# A nanobody against a Bacillaceae flagellar protein

The target, a flagellar protein from Bacillaceae or possibly one domain of it: MSQRNIDIAPQTWDKIAHKAIEANKMGVTEALFITANAALIVSTENNKVITVMDRDEATSQIFTKINGTIIIDK

The starting binder, a 117-residue nanobody: QVQLQESGGGLVQPGGSLRLSCAASGFIFSKTNFRWYRQAPGEEREFVAFISNIFGGTNYADSVKGRFTISRDNGKNTLYLQMNSLKPEDTAVYFCVATRADGSRSWGQGTQVTVSS

This is the structural model for those sequences.
Amino acid sequence: MSQRNIDIAPQTWDKIAHKAIEANKMGVTEALFITANAALIVSTENNKVITVMDRDEATSQIFTKINGTIIIDK
Amino acid sequence: QVQLQESGGGLVQPGGSLRLSCAASGFIFSKTNFRWYRQAPGEEREFVAFISNIFGGTNYADSVKGRFTISRDNGKNTLYLQMNSLKPEDTAVYFCVATRADGSRSWGQGTQVTVSS
Repeated sequence: MSQRNIDIAPQTWDKIAHKAIEANKMGVTEALFITANAALIVSTENNKVITVMDRDEATSQIFTKINGTIIIDK
Repeated sequence: QVQLQESGGGLVQPGGSLRLSCAASGFIFSKTNFRWYRQAPGEEREFVAFISNIFGGTNYADSVKGRFTISRDNGKNTLYLQMNSLKPEDTAVYFCVATRADGSRSWGQGTQVTVSS
């Protein structure tokens, strides 16, 4: 996670974990998480990070397989 | 009842390695985020490493990056910290910490690691 200068703080991971559980209960299977410094694709079905990118990289992407988006306010 | 039990501490020479374990019970391990903290005498507790319940989510203090590796075995309800290239400044009591889905935290009692020649 930190190898591309993308370092996600433990407290942000705690929020991601909580929201991922909530999203899965609502039927989300693949979610886009937007944090202060990163965008993450998380399989809420498989409980696994698929992709991590910084916010600049994220602005050039089109997310076609997600069915939920979660913004983490930090 | 939540229980966290650390083990694997001890005395080791500089440059040596230790693997700490934390056996957990009383909560759903696979839905829990974990941390290792450490505390040297007269100092505040210091964050060491983090592992998410979401596979792929880890974080390390700068002072241990490249030397320490946090891991978990959800089948054995056990958290690990592999500590390599140990230095005298790593001497501390090491605590495992569980953060459950509801945000509540539980601390282990700690295991002593001493790095000395």

Numbering runs sequentially along each chain, without an antibody scheme. All structures here are modeled, so every effect on binding is a prediction rather than a measurement.

The site on the target comprises a loop (D7 to A9), a helical stretch (P10 to I21) and strand residues V42, N47, K48 and V49. At the start, binder N33 and R35 engage target D14, and binder A101 makes a backbone hydrogen bond to target H18. Binder F47, F50, S52 and N59 cover the surface around target P10 and W13. The tip of CDR2, binder residues 53 to 55, reaches the strands, with I54 resting on target I16, V42, N47 and K48.

Each step makes replacements in the baseline, the best design up to that point.

## CDR2 and the target's strands

Step 1, K31N/F55L/T58Y, is favored by the calculation and becomes the baseline. Binder L55 does what phenylalanine did, pairing its backbone with target N47 and V49 and leaning on K48, so the aromatic ring appears unnecessary. N31 grazes target I21, where lysine had no stable partner. Y58 keeps a faint contact with target W13 and drops one with M1. These small shifts do not reveal which replacement helps.

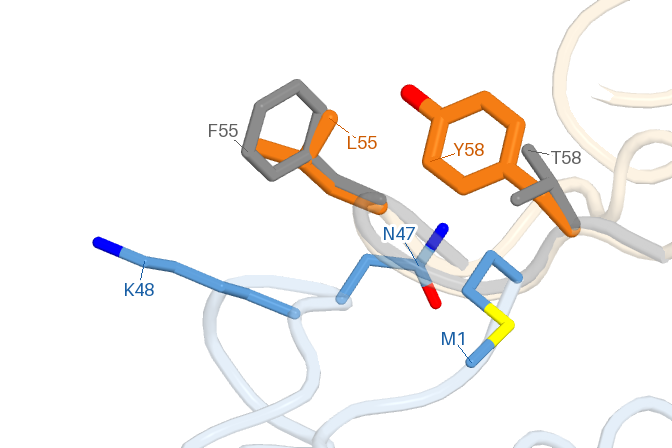
F55L and T58Y near target M1, N47 and K48, with old side chains in gray, new ones in orange and target residues in blue. Each close-up shows one of several predicted models, with close polar atoms joined by dashes; a bond that most other predictions lack is treated as absent in the text.

Step 2 introduces I54D/G57M/N59I. Predicted binding is much weaker, with no reliable placement of the binder, and the baseline stays. Binder I54 had occupied a largely nonpolar patch around target I16 and V42, where burying a carboxylate would probably be costly. Isoleucine also lacks the amide with which N59 can bond to the backbone of target I8, and methionine adds bulk beside target W13 and V49. Any of these could contribute.

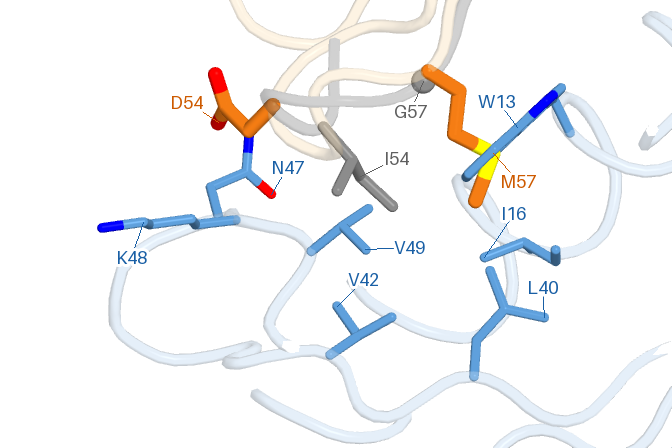
I54D and G57M, overlaid on the baseline's pose, near target W13, I16, V42 and V49.

## The CDR2 and CDR3 sides of the helix

With L55A/G103F in step 3, predicted binding is stronger, and both replacements are carried forward. Binder A55 retains the backbone bonds to target N47 and V49 and the contact with K48, as suits a position that works mainly through its main chain. G103 had no lasting contact, whereas F103 lies across target D14, K15 and H18. Binder N31 also settles against target I21. A ring covering the histidine and the lysine's aliphatic stem is a plausible source of the gain, although it is not tested alone.

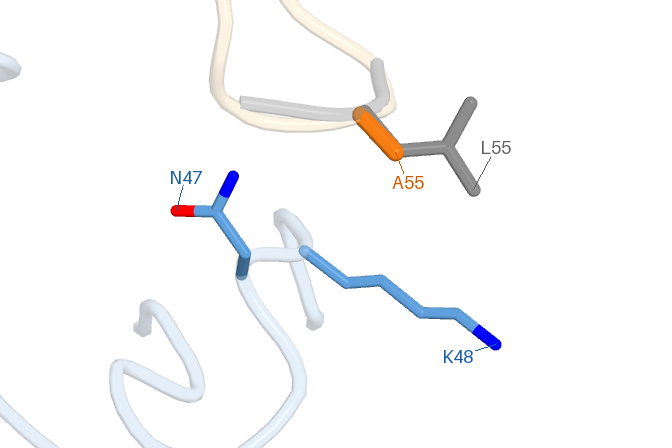
L55A beside target N47 and K48.

Step 4, G57R/R105E, is strongly disfavored by the calculation and is discarded. Binder R57 presses on target W13 and V49, which glycine only brushed, and I54 gains contact with W13. Meanwhile, binder N53 loses its bond to target N47, I54 leaves V42, and A55 leaves K48, suggesting that the arginine displaces the loop. E105 gives up a faint contact with target D14 and may also be repelled by its like charge.

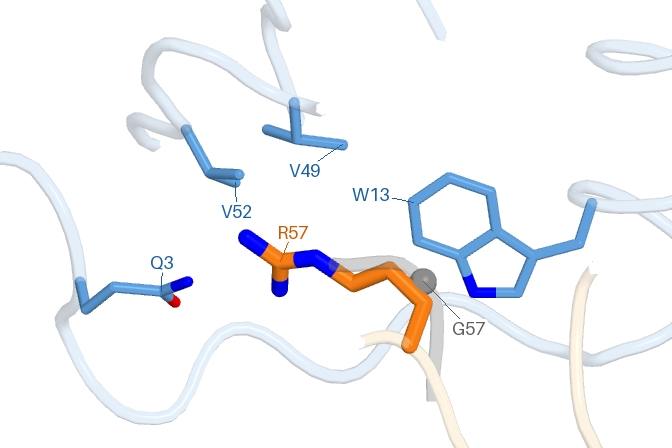
G57R with target Q3, W13, V49 and V52.

Step 5 makes the single replacement N53S, which gives stronger predicted binding and joins the baseline. Serine keeps the backbone hydrogen bond to target N47, and neighboring binder I54 now also reaches target A17. The smaller side chain may let the loop seat more closely against the helix, an example of a replacement acting through its neighbor.

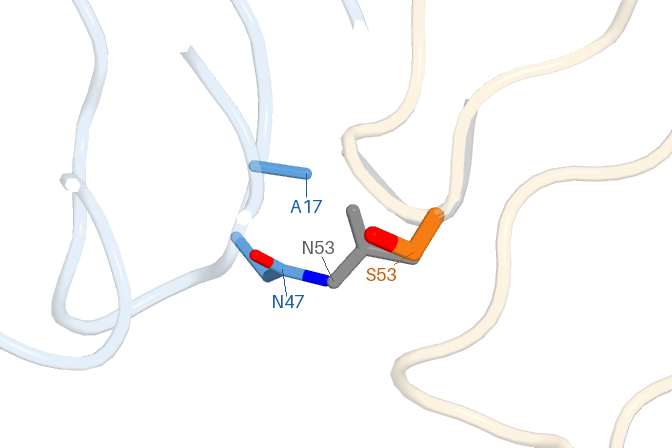
N53S near target A17 and N47.

In step 6, N31S/S52D/F103W makes predicted binding far weaker and is dropped. The model finds no dependable pose, so only the old contacts can guide us. Binder N31 lay on target I21, S52 on W13, and F103 on D14, K15 and H18. Aspartate at 52 would put a charge against an aromatic face, and tryptophan might not fit where phenylalanine did, but the effects cannot be separated.

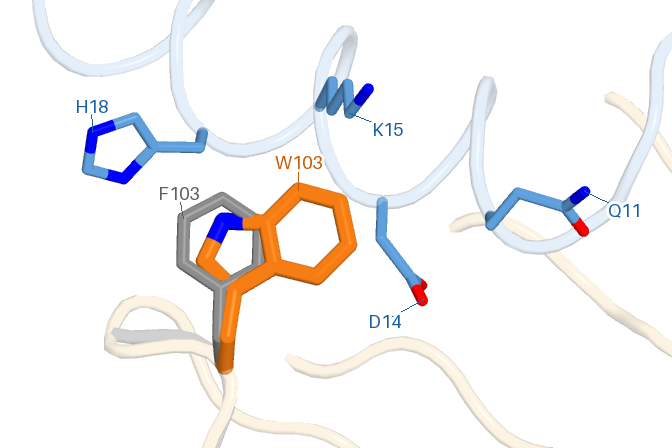
F103W, superimposed on the baseline's pose, with target Q11, D14, K15 and H18.

## CDR3 and CDR1 near target H18 and I21

Step 7, A101P, leaves predicted binding about the same, so the baseline keeps alanine. Binder P101 preserves the backbone bond to target H18 and adds nonpolar contact with I21, while binder I54 loses target A17. The gain and loss may offset each other.

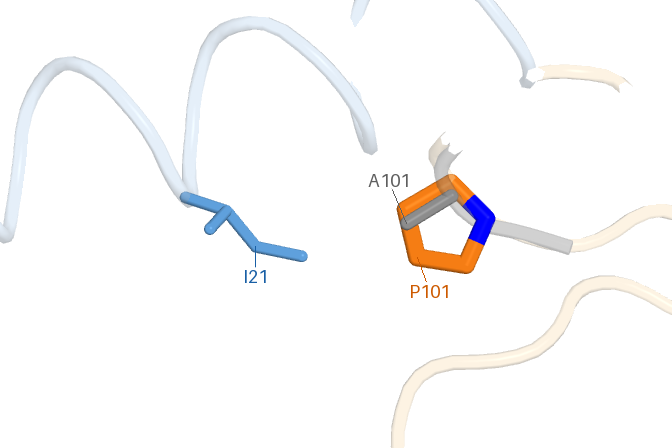
A101P beside target I21.

For A101P/R105F in step 8, the calculation again shows no clear preference, and neither is kept. Here binder P101 only skims target H18. R105, which in this baseline forms a salt bridge with target D14, gives way to a phenylalanine with no regular partner. That bridge seems dispensable, perhaps because binder N33 and R35 already serve D14.

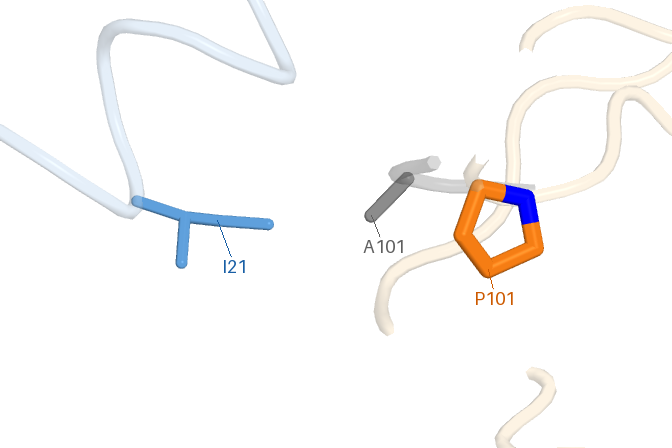
A101P with target I21.

Step 9 tries I28T alone, with essentially no change in predicted binding, and is not adopted. Neither side chain at binder position 28 engages the target. Binder N33 loses its hydrogen bond to the backbone of target W13, without evident cost.

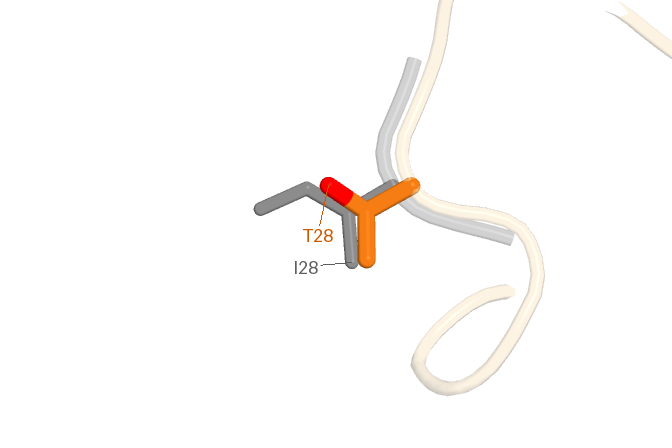
I28T, with no target residue close enough to be drawn.

The pair I28T/T32S in step 10 is neither favored nor disfavored, and the baseline holds. Both binder positions lack sustained contact before and after, so trimming them removes nothing the target visibly uses.

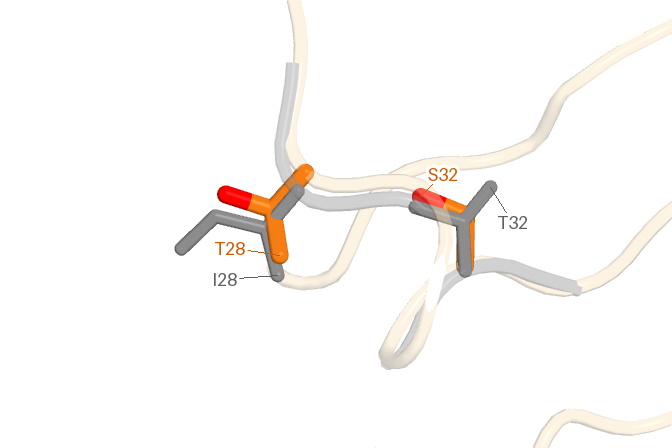
I28T and T32S, with no target residue in drawing range.

Step 11 combines I28T/T32S/A101P, and predicted binding stays level, so the set is left aside. Binder positions 28 and 32 remain off the interface. P101 keeps the bond to target H18 and touches I21, while binder N31 loses I21. Binder R35 gains packing and a hydrogen bond to the backbone at target P10. Contacts are redistributed without a net benefit.

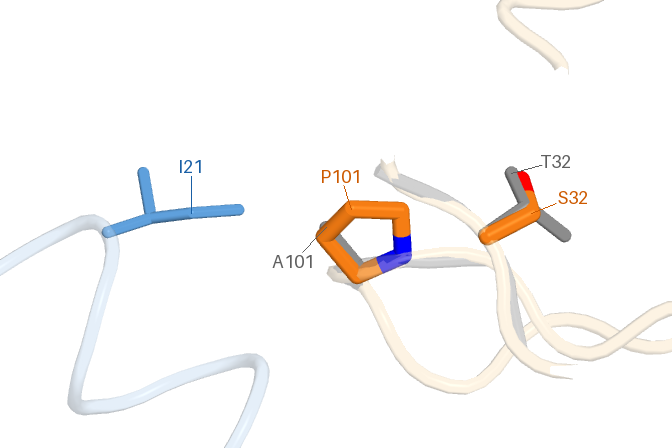
A101P and T32S, shown with target I21.

## Around target W13 and D14

Step 12, N33R/S53R/Y58R, is heavily disfavored by the calculation, yields no trustworthy pose and is rejected. Binder N33 had bonded to both target D14 and the backbone of W13. Arginine might seem a natural partner for D14, but it is probably too long for a place that asparagine already spans. R53 puts bulk where a smaller residue was favored, and R58 adds further charge at a position that only grazed target W13. The individual effects are unknown.

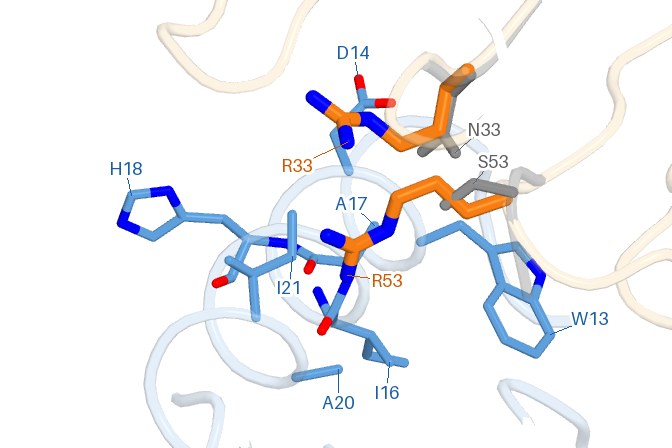
N33R and S53R, laid onto the baseline's pose, near target W13, D14, A17 and I21.

Y58V, in step 13, makes little difference to predicted binding, and tyrosine stays. Valine gives up the marginal contact of binder Y58 with target W13. The ring therefore seems to contribute little in this baseline.

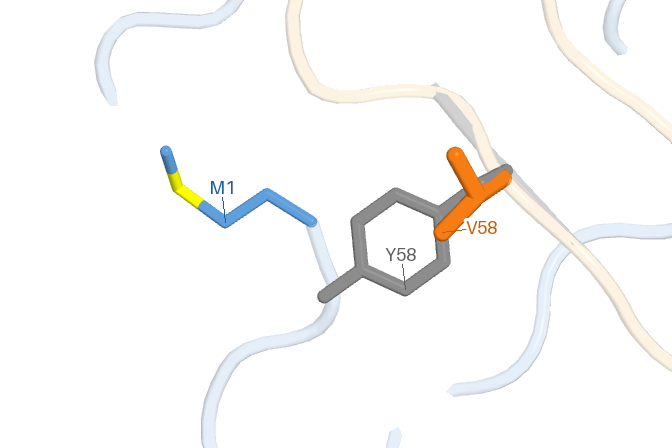
Y58V near target M1.

Step 14 brings in S30A/N33E/G57Y. Predicted binding is much weaker, the binder takes a different pose, and the variant is abandoned. Binder E33 now bonds to and rests on target T51, instead of W13 and D14. Y57 lies on target E30 and I50, and A30 loses serine's light touch on target N47. Glutamate facing D14, or tyrosine crowding W13 and V49, could have made the original pose unfavorable. The new contacts belong to another arrangement and do not reinforce the old one.

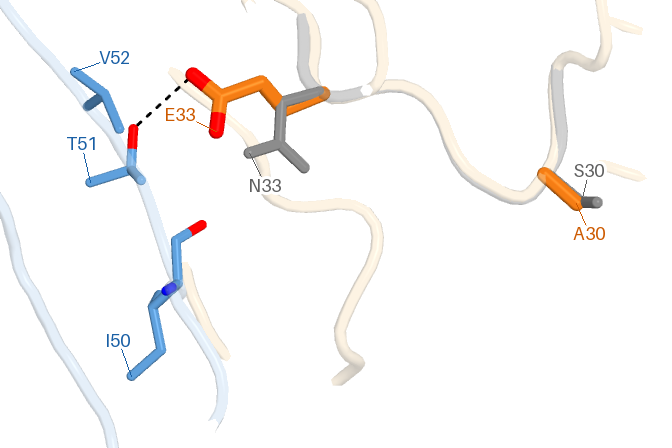
N33E and S30A, with the old binder laid onto the new pose, beside target I50, T51 and V52.

In step 15, I28T/G57A/F103G gives weaker predicted binding and is not retained. Returning binder position 103 to glycine uncovers target D14, K15 and H18. A57 packs against target W13, while binder S52 loses that residue and N33 loses the bond to its backbone. Since I28T alone is neutral and still makes no contact, the missing ring, the added methyl group or both are the likely cause.

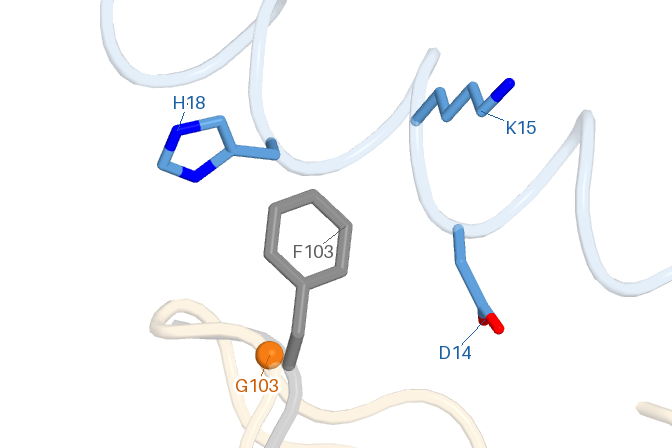
F103G with target D14, K15 and H18.

The calculation is indifferent to I28T/R105F in step 16, so the baseline is unchanged. Binder T28 stays clear of the target, and F105 again forfeits the salt bridge to target D14. Binder A101 also loses its bond to target H18, and F103 its contact with K15. The contacts do not explain why these losses cost so little.

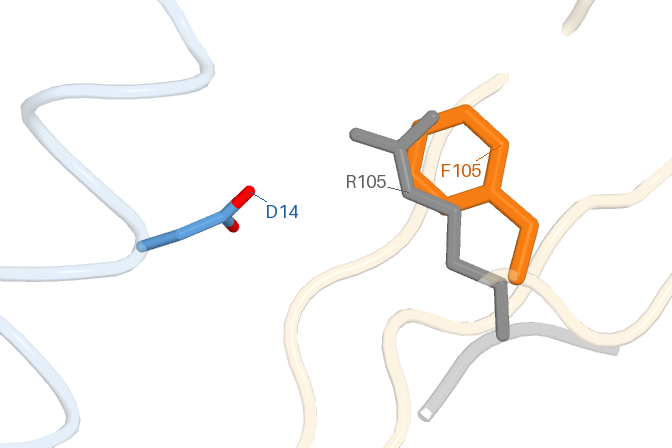
R105F near target D14.

## CDR1 and the tip of CDR2

Step 17, F34M/A101P, has about the same predicted binding as the baseline and is passed over. Binder position 34 has no persistent target contact with either side chain. P101 holds the bond to target H18 and adds I21, and binder R35 gains a bond to the backbone of target P10. Once more, extra contacts bring no clear advantage.

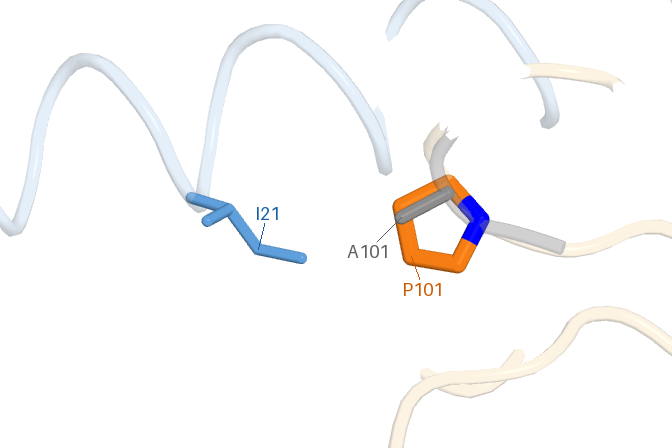
A101P next to target I21.

With T32S/F34M in step 18, predicted binding is effectively unchanged, and neither replacement is taken up. Neither binder position engages the target, although R35 again bonds to the backbone of target P10. These positions appear to tolerate conservative changes.

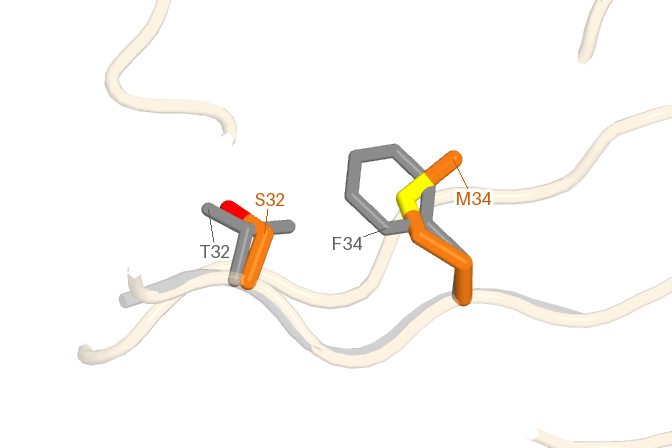
T32S and F34M, with no target residue near enough to show.

Step 19, I54F, is disfavored by the calculation, and isoleucine remains. Binder F54 keeps the contacts with target I16, A17, V42, N47 and K48 and extends to W13 and V49. Its neighbor A55, however, loses both the contact with target K48 and the backbone bond to V49. The larger ring probably pries the loop away from the strand, costing more than the added packing returns.

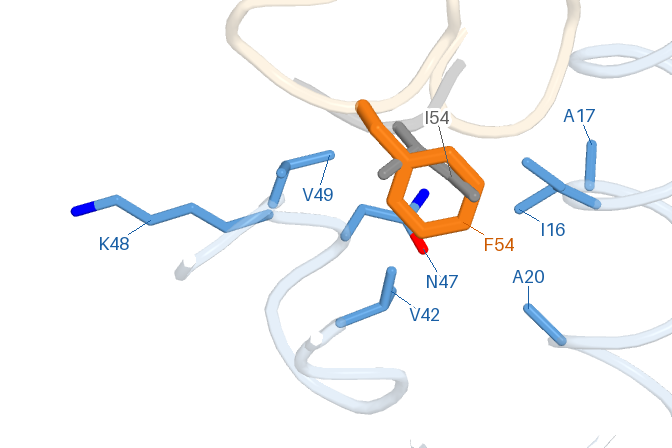
I54F among target I16, A17, A20, V42, N47, K48 and V49.

## The interface as a whole

The best design is the baseline established in step 5, carrying K31N/N53S/F55A/T58Y/G103F relative to the start. Its predicted binding is much stronger than that of the starting nanobody, and its interface is modeled with confidence.

Its sequence: QVQLQESGGGLVQPGGSLRLSCAASGFIFSNTNFRWYRQAPGEEREFVAFISSIAGGYNYADSVKGRFTISRDNGKNTLYLQMNSLKPEDTAVYFCVATRADFSRSWGQGTQVTVSS

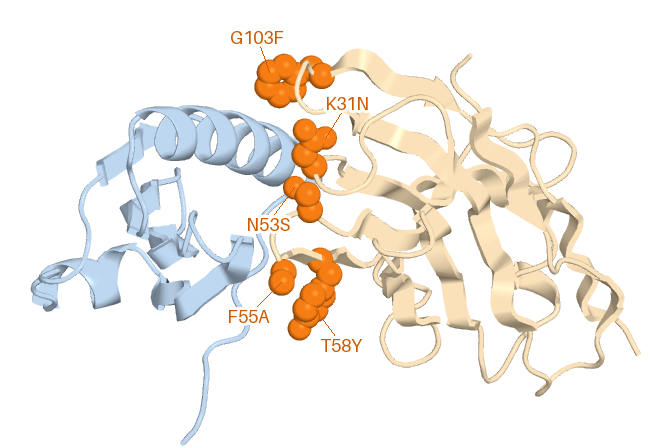
The whole final complex, with the target in pale blue, the binder in pale orange and the side chains that differ from the start as orange spheres.

At the target's strands, the predictions favor a compact CDR2 tip. Binder position 54 suits a branched nonpolar side chain, with isoleucine preferred to phenylalanine against target I16, A17 and V42. Small residues at 53 and 55, here serine and alanine, serve well because their hydrogen bonds to target N47 and V49 come from the backbone. Glycine is the safest choice at 57, as every larger residue belongs to a disfavored variant, though none is tested alone.

Along the helix, the favored design meets target D14 with a short polar N33 and a positive R35. It covers target D14, K15 and H18 with aromatic F103 and rests N31 on target I21. Binder F47, F50 and S52 enclose target P10 and W13, while N59 and K65 provide polar partners for the backbone of target I8 and for D7.

The calculations tolerate the conservative changes tried at binder positions 28, 32 and 34, as well as valine at 58, proline at 101 and phenylalanine at 105. They argue against extra bulk at the CDR2 tip and, on the evidence of combined replacements, against charges at 33, 52, 53 or 54. Overall, they favor close fit and intact backbone pairing over additional contact that disturbs either.